Target, an RnfH family protein from Gammaproteobacteria (possibly one domain of it): MERTQQVWVAFAVPEQQFLISVPFEEGMTAAQAVQASGLSNQVDLPEPLQLGIFGVKVETDAVVHAGDRVEVFT

Starting antibody Fv: VH: EVKLVESGGGLVQPGGSLTLSCATSGFTFSIYYMYWVRQTPEKRLEWVAYITPYKNKTYYSDAVKGRFTISRDNAKNTLFLQMSRLKSEDTAVYYCARMTKGALAYWGQGTSVTVSS VL: DVVMTQTPLSLPVSLGDQASISCRSSQSIVDSNGNTLLHWYLQKPGQSPKLLIYKVSNRASGVPDRFSGSGSGTDFTLKISRVEAEDLGVYFCSQTNDDFQVTFGGGTKLEIK

The site combined helical residues of the target (Gln32, Gln35, Ala36 and Ser40 to Gln42) with loop residues, including the acidic Glu25, Asp44 and Glu47. In the starting design, CDR-H1 lay along Gln35, Ser40, Asn41, Glu47 and Leu49, CDR-H2 covered Glu25, Met28 and the nearby helix, and CDR-H3 met Asn41 to Asp44. Binder residues are marked VH or VL and numbered sequentially along each chain; unmarked residues are the target's. All structures and outcomes here are model predictions, untested by experiment.

The first variant combined VH Y32Q and Y33E, replacing tyrosines that rested against Ser40 and Asn41, respectively. The predicted verdict was a severely impaired binder. No reliable complex emerged. Trading two broad rings for flexible polar side chains probably removed useful packing, and the glutamate brought negative charge toward an already acidic site.

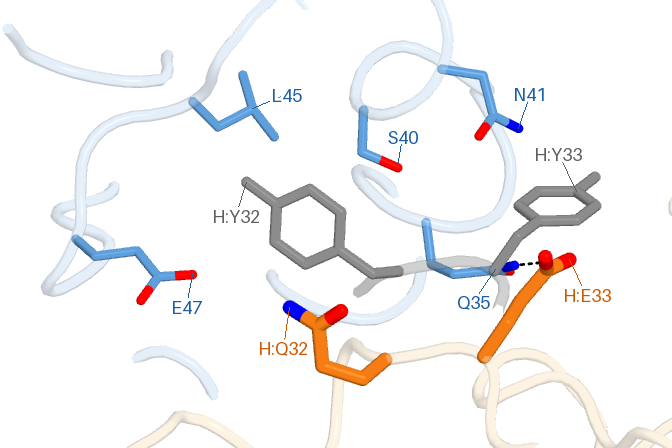
VH Y32Q and Y33E near Gln35, Ser40, Asn41, Leu45 and Glu47, with old side chains in gray, new ones in orange and target residues in blue. In every panel, a dashed line is a polar contact in that particular model; the description keeps to bonds found in a majority of the models.

VH P53T and Y54M changed CDR-H2, where the proline touched Gln35 and the tyrosine spread across Met28, Gln32, Gln35 and Ala36. With both present, the binder's hold was predicted to loosen greatly. Its position on the target became uncertain. Methionine lacks a flat ring face, and threonine constrains a loop less than proline, so either could have contributed.

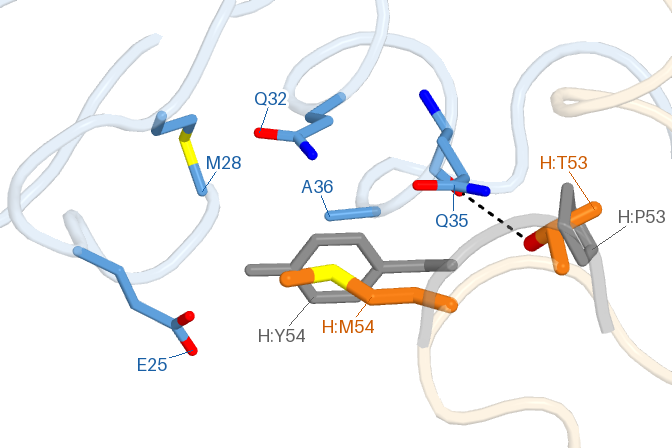
VH P53T and Y54M with Glu25, Met28, Gln32, Gln35 and Ala36.

VH K101N and G102I altered two CDR-H3 residues whose backbones hydrogen-bonded to that of Asn41. The lysine also lay against Val43 and Asp44, forming a salt bridge with the latter. In predicted binding, the pair made the binder superior to the starting design, and both were carried forward. The backbone bonds survived, and VH Ile102 added packing against Asn41 and Gln42. VH Arg98 took over the salt bridge, VH Thr100 touched Asp44, and VH Tyr54 gained a hydrogen bond to Glu25. The likely benefit was added contact area while Asp44 kept a positive partner.

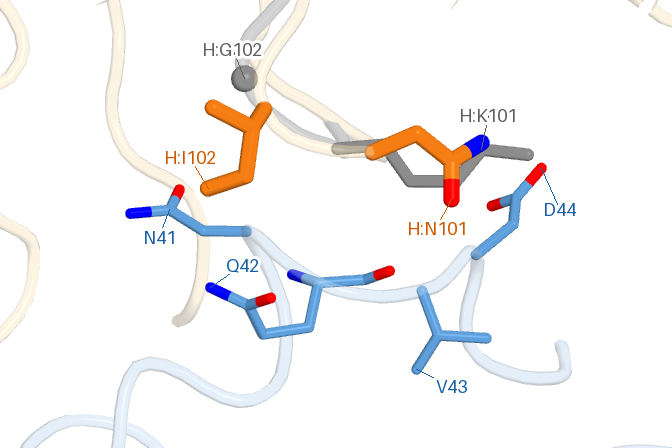
VH K101N and G102I beside Asn41, Gln42, Val43 and Asp44.

Next came VH I31V, Y33L and R98Y. The isoleucine contacted Gln35 and Leu49 and bonded through its backbone to Ser40, the tyrosine touched Asn41, and the arginine paired with Asp44. The modelled complex was less tight than that of the best design so far. VH Val31 kept Gln35 and Ser40 while exchanging Leu49 for Val34, and VH Leu33 still reached Asn41, but VH Tyr98 made no lasting contact. New hydrogen bonds from VH Thr100 to Val43 and Asp44 apparently did not make up for the lost salt bridge, although no mutation was isolated.

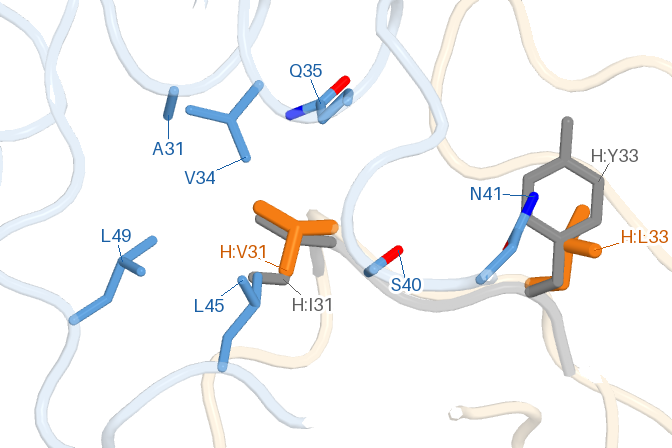
VH I31V and Y33L with surrounding target residues, including Val34, Gln35, Ser40, Asn41 and Leu49.

VH F27R and M99Y replaced a phenylalanine lying against Glu47 and a methionine lying against Asn41. The variant was classed as strongly affinity-reducing in the prediction. It could not be placed confidently on the target. Arginine might seem suited to Glu47, but the phenylalanine at this position commonly supports the fold of CDR-H1, and a rigid tyrosine may have crowded Asn41.

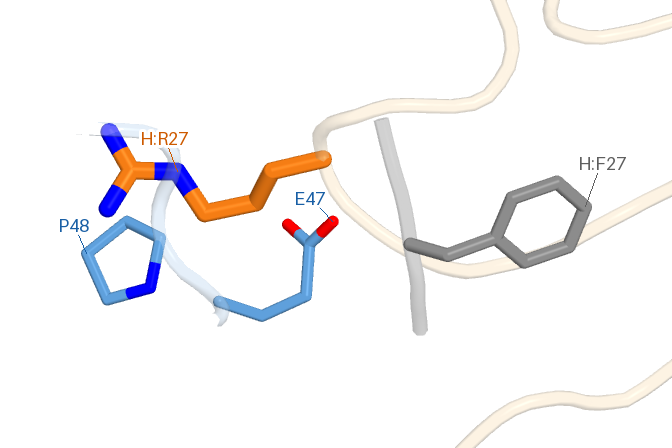
VH F27R near Glu47 and Pro48, with the variant laid onto the earlier design's pose.

VH P53A and Y54L acted on the proline against Gln35 and on the tyrosine that bonded to Glu25 and covered Met28, Gln32, Gln35 and Ala36. This variant lost a great deal of predicted affinity. VH Ala53 still touched Gln35, and VH Leu54 retained the three helical contacts, but it reached neither Met28 nor Glu25. Leucine was probably too short to span the patch, and losing the proline may also have relaxed the loop.

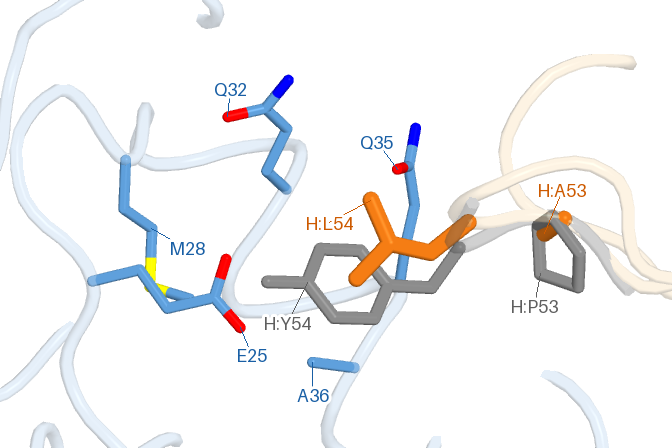
VH P53A and Y54L with Glu25, Met28, Gln32, Gln35 and Ala36.

VH S30D, Y54E and T100I involved all three heavy-chain loops: the serine's backbone bonded to Gln35, the tyrosine spanned the Met28 patch, and the threonine touched Asp44. The computed verdict was a much poorer binder. No dependable binding mode was found. Plausibly, the two new carboxylates were repelled by the acidic site, while the ring was lost and Asp44 received a nonpolar neighbor.

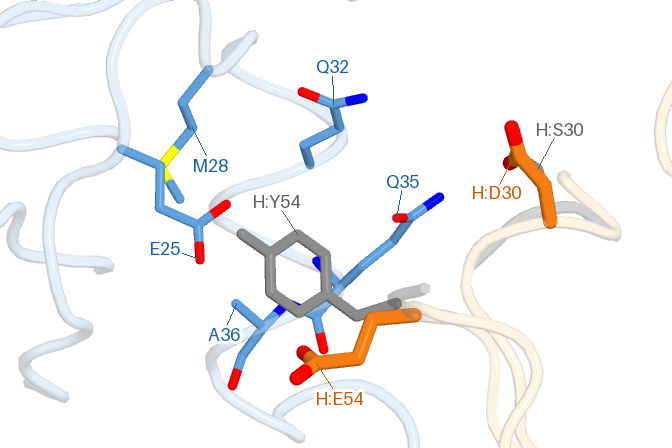
VH S30D and Y54E near Glu25, Met28, Gln32, Gln35 and Ala36.

VH I31V returned, this time with T100R. The isoleucine contacted Gln35, Ser40 and Leu49, and the threonine rested on Asp44. With these two mutations, the hold on the target was predicted to tighten, and both joined the best design so far. VH Arg100 gave Asp44 a second salt bridge, an appealing explanation though not an isolated one. VH Val31 kept Gln35 and Ser40 but touched Leu45 instead of Leu49. CDR-H1 seemed to settle differently, giving up some packing on Glu47 and Leu49 while VH Tyr32 gained packing and a hydrogen bond at Leu45.

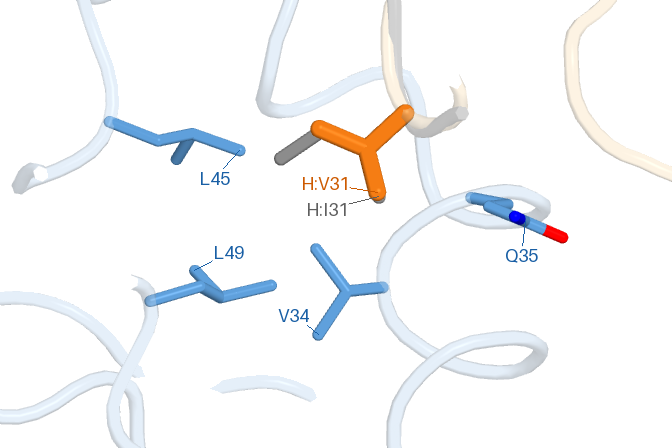
VH I31V with Val34, Gln35, Leu45 and Leu49.

VH V31W and Y32H replaced the valine against Gln35 and Leu45 and the tyrosine that lay on Ser40 and Leu45 and bonded to the Leu45 backbone. For modelled binding, they made the binder far inferior to the best design so far. VH Trp31 reached Ala31, Val34, Gln35 and Leu49, but VH His32 kept only Ser40, and VH Tyr106 lost its hydrogen bond and packing with Asp44. The tryptophan's wider reach apparently could not offset weaker engagement of Asp44 and Leu45.

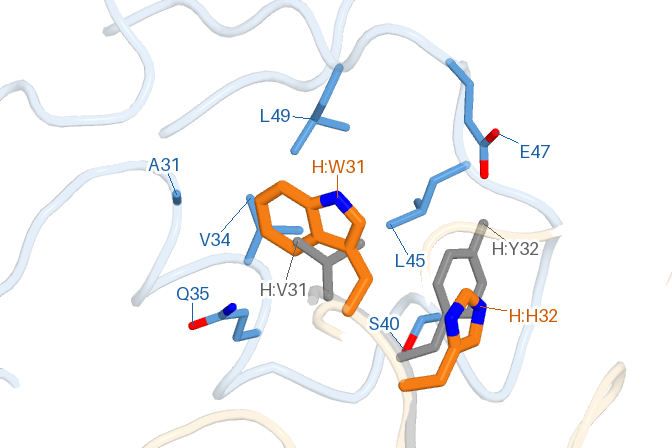
VH V31W and Y32H among target residues including Ala31, Val34, Gln35, Ser40, Leu45 and Leu49.

VH Y32W and Y54G changed the tyrosine at Ser40 and Leu45 together with the one stretching from Glu25 to Ala36. The complex was predicted to be far weaker than that of the best design so far. Its geometry was not reliably defined. Glycine offered no side chain to cover the Met28 patch, and tryptophan may have been the wrong shape to reproduce the bond to Leu45.

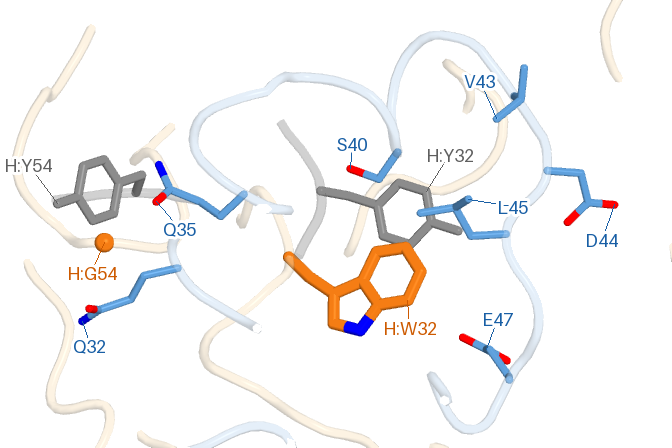
VH Y32W and Y54G with target residues including Gln32, Gln35, Ser40 and Leu45.

VH Y32H was then paired with VL F100L. The tyrosine contacted Ser40 and Leu45, whereas the phenylalanine only grazed Asn41. The prediction classed this variant as sharply affinity-reducing. VL Leu100 remained marginal, while VH His32 again missed Leu45. VH Val31 also lost Leu45, VH Asn101 lost its backbone bond to Gln42, and VH Tyr106 no longer packed against Asp44. The histidine, shorter than tyrosine and without its hydroxyl, was the likelier cause.

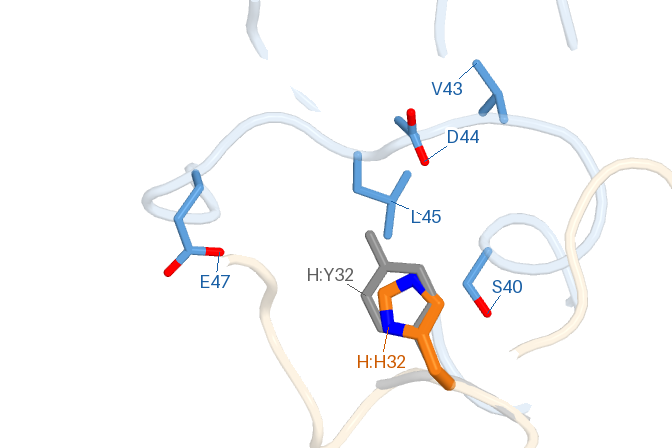
VH Y32H near Ser40, Val43, Asp44, Leu45 and Glu47.

VH T28S and N101K replaced a threonine that hydrogen-bonded to Glu47 through backbone and side chain, and an asparagine whose backbone paired with Asn41 and Gln42. The variant suffered a large loss of predicted affinity. Both new residues kept those bonds, so their own contacts did not explain the result. Elsewhere, packing on Asn41 increased, but VH Ser30 lost its bond to Gln35, VH Tyr32 its packing on Leu45 and VH Tyr54 its packing on Glu25, suggesting a small shift across the interface.

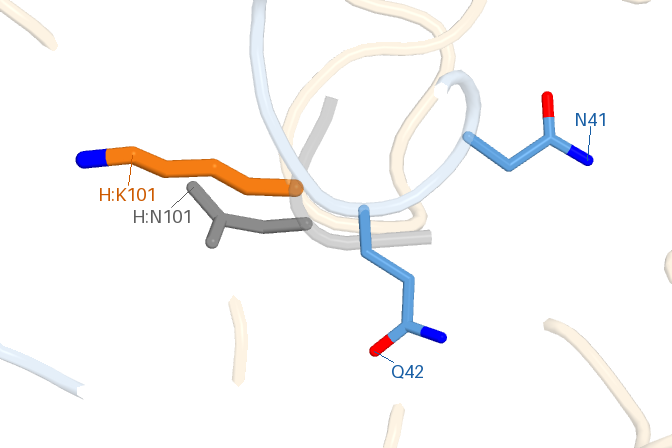
VH N101K beside Asn41 and Gln42.

VL N35D, N97A and F100G changed two asparagines with no persistent target contact and the phenylalanine that brushed Asn41. The predicted verdict was an improved binder, and all three were carried forward. None of the new residues held a stable contact, and VH Val31 no longer touched Leu45. The contacts did not account for the gain; smaller CDR-L3 side chains may have given CDR-H3 room to settle.

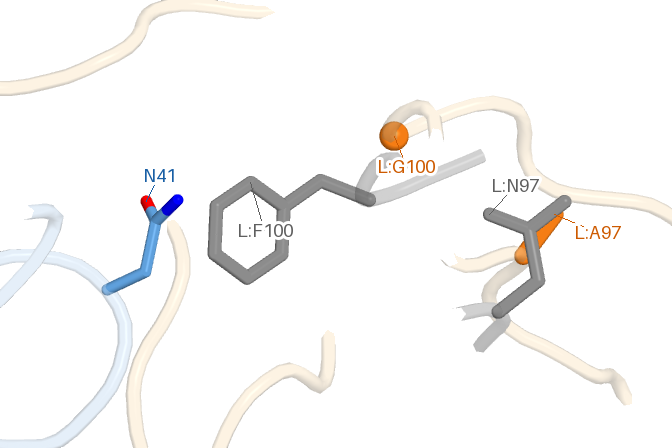
VL N97A and F100G shown with Asn41.

VH G26S, S30T and Y54R replaced a glycine at the fringe of Glu47, the serine bonded to Gln35 and the tyrosine over the Met28 patch. With all three present, the hold was expected to loosen drastically. No convincing complex formed in the model. Arginine could in principle pair with Glu25, but it was probably a poor substitute for the ring, and losing the glycine may have strained CDR-H1.

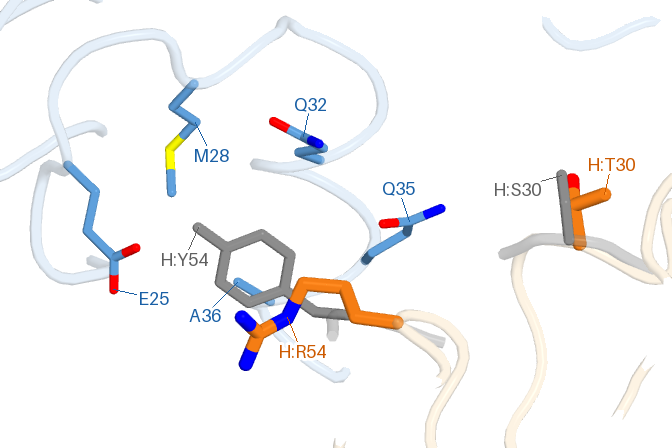
VH S30T and Y54R near Glu25, Met28, Gln32, Gln35 and Ala36, with the variant laid onto the earlier design's pose.

VH S30T and R100M acted on the serine bonded to Gln35 and an arginine salt-bridged to Asp44. In predicted binding, they left the binder far inferior to the best design so far. VH Thr30 preserved the backbone bond, and VH Met100 lay against Val43 and Asp44 but could not form an ion pair. Extra packing on Leu49 and Asn41 appeared elsewhere, so the missing charge was the likeliest cause.

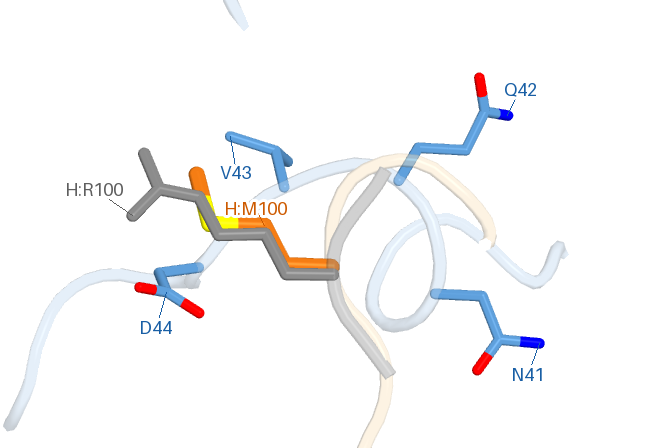
VH R100M with Asn41, Gln42, Val43 and Asp44.

VH F27Y and T28E changed a phenylalanine that by now only skimmed Glu47 and the threonine hydrogen-bonded to it. The modelled complex was less tight than that of the best design so far. VH Tyr27 stayed peripheral. VH Glu28 kept the backbone bond but lost the side-chain bond and placed its carboxylate near that of Glu47. This repulsion probably outweighed new packing on Gly38, Asn41 and Leu45.

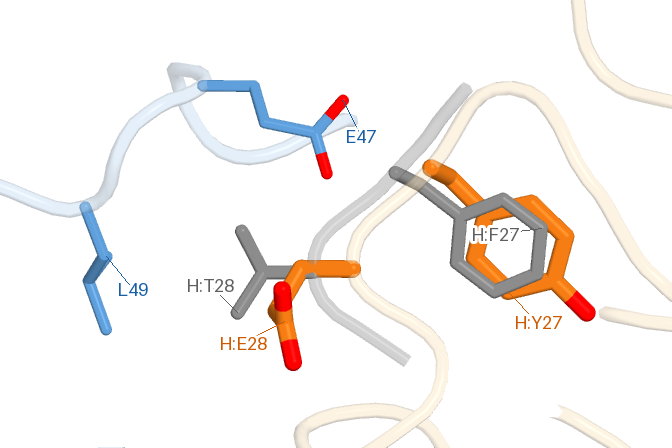
VH F27Y and T28E with Glu47 and Leu49.

VH Y33H and Y54F replaced the tyrosine against Asn41 and the one that bonded to Glu25 and covered the Met28 patch. The prediction classed the variant as roughly affinity-neutral, and it was not carried forward. VH His33 kept its packing and added a hydrogen bond to Asn41. VH Phe54 kept all the tyrosine's packing but lost the bond to Glu25. The ring therefore seemed more important than its hydroxyl, although the gained and lost bonds may have cancelled.

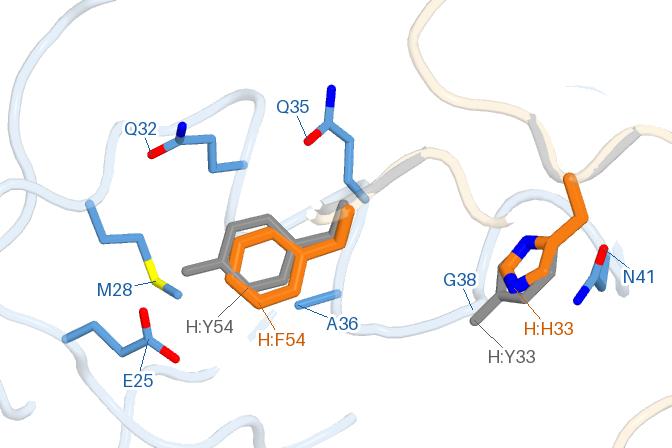
VH Y33H and Y54F with Glu25, Met28, Gln32, Gln35, Ala36, Gly38 and Asn41.

The best design overall carried VH I31V, T100R, K101N and G102I with VL N35D, N97A and F100G. It was predicted to bind far better than the starting design, with a confidently modelled interface.

Final design: VH: EVKLVESGGGLVQPGGSLTLSCATSGFTFSVYYMYWVRQTPEKRLEWVAYITPYKNKTYYSDAVKGRFTISRDNAKNTLFLQMSRLKSEDTAVYYCARMRNIALAYWGQGTSVTVSS VL: DVVMTQTPLSLPVSLGDQASISCRSSQSIVDSNGDTLLHWYLQKPGQSPKLLIYKVSNRASGVPDRFSGSGSGTDFTLKISRVEAEDLGVYFCSQTADDGQVTFGGGTKLEIK

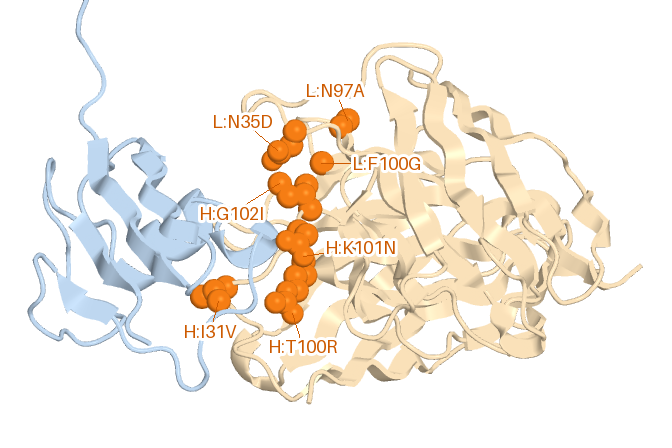
The final complex, with the target in pale blue, the binder in pale orange and side chains that differ from the start as orange spheres.

The predictions favored an interface carried by VH, though mutations always came in groups and individual roles remain inferences. VH position 54 called for an aromatic ring over Met28, Gln32, Gln35 and Ala36, flanked by VH Pro53 and by VH Lys55 paired with Glu25. Tyrosine was preferred at VH position 32, where it reached both Ser40 and Leu45. Valine suited VH position 31, tyrosine or histidine suited VH position 33, and VH Thr28 offered Glu47 a neutral hydrogen-bonding partner.

In CDR-H3, the models favored VH Arg98 and Arg100 around Asp44, supported by VH Tyr106. VH Met99 lay against Asn41, while VH Asn101 and Ile102 paired through their backbones with the Asn41–Gln42 segment, the isoleucine also packing on Gln42. Small side chains at VL positions 97 and 100 were compatible with better predicted binding. The predictions argued against acidic residues facing Glu25 or Glu47, removing either arginine at Asp44, replacing VH Tyr32, and any nonaromatic residue at VH position 54.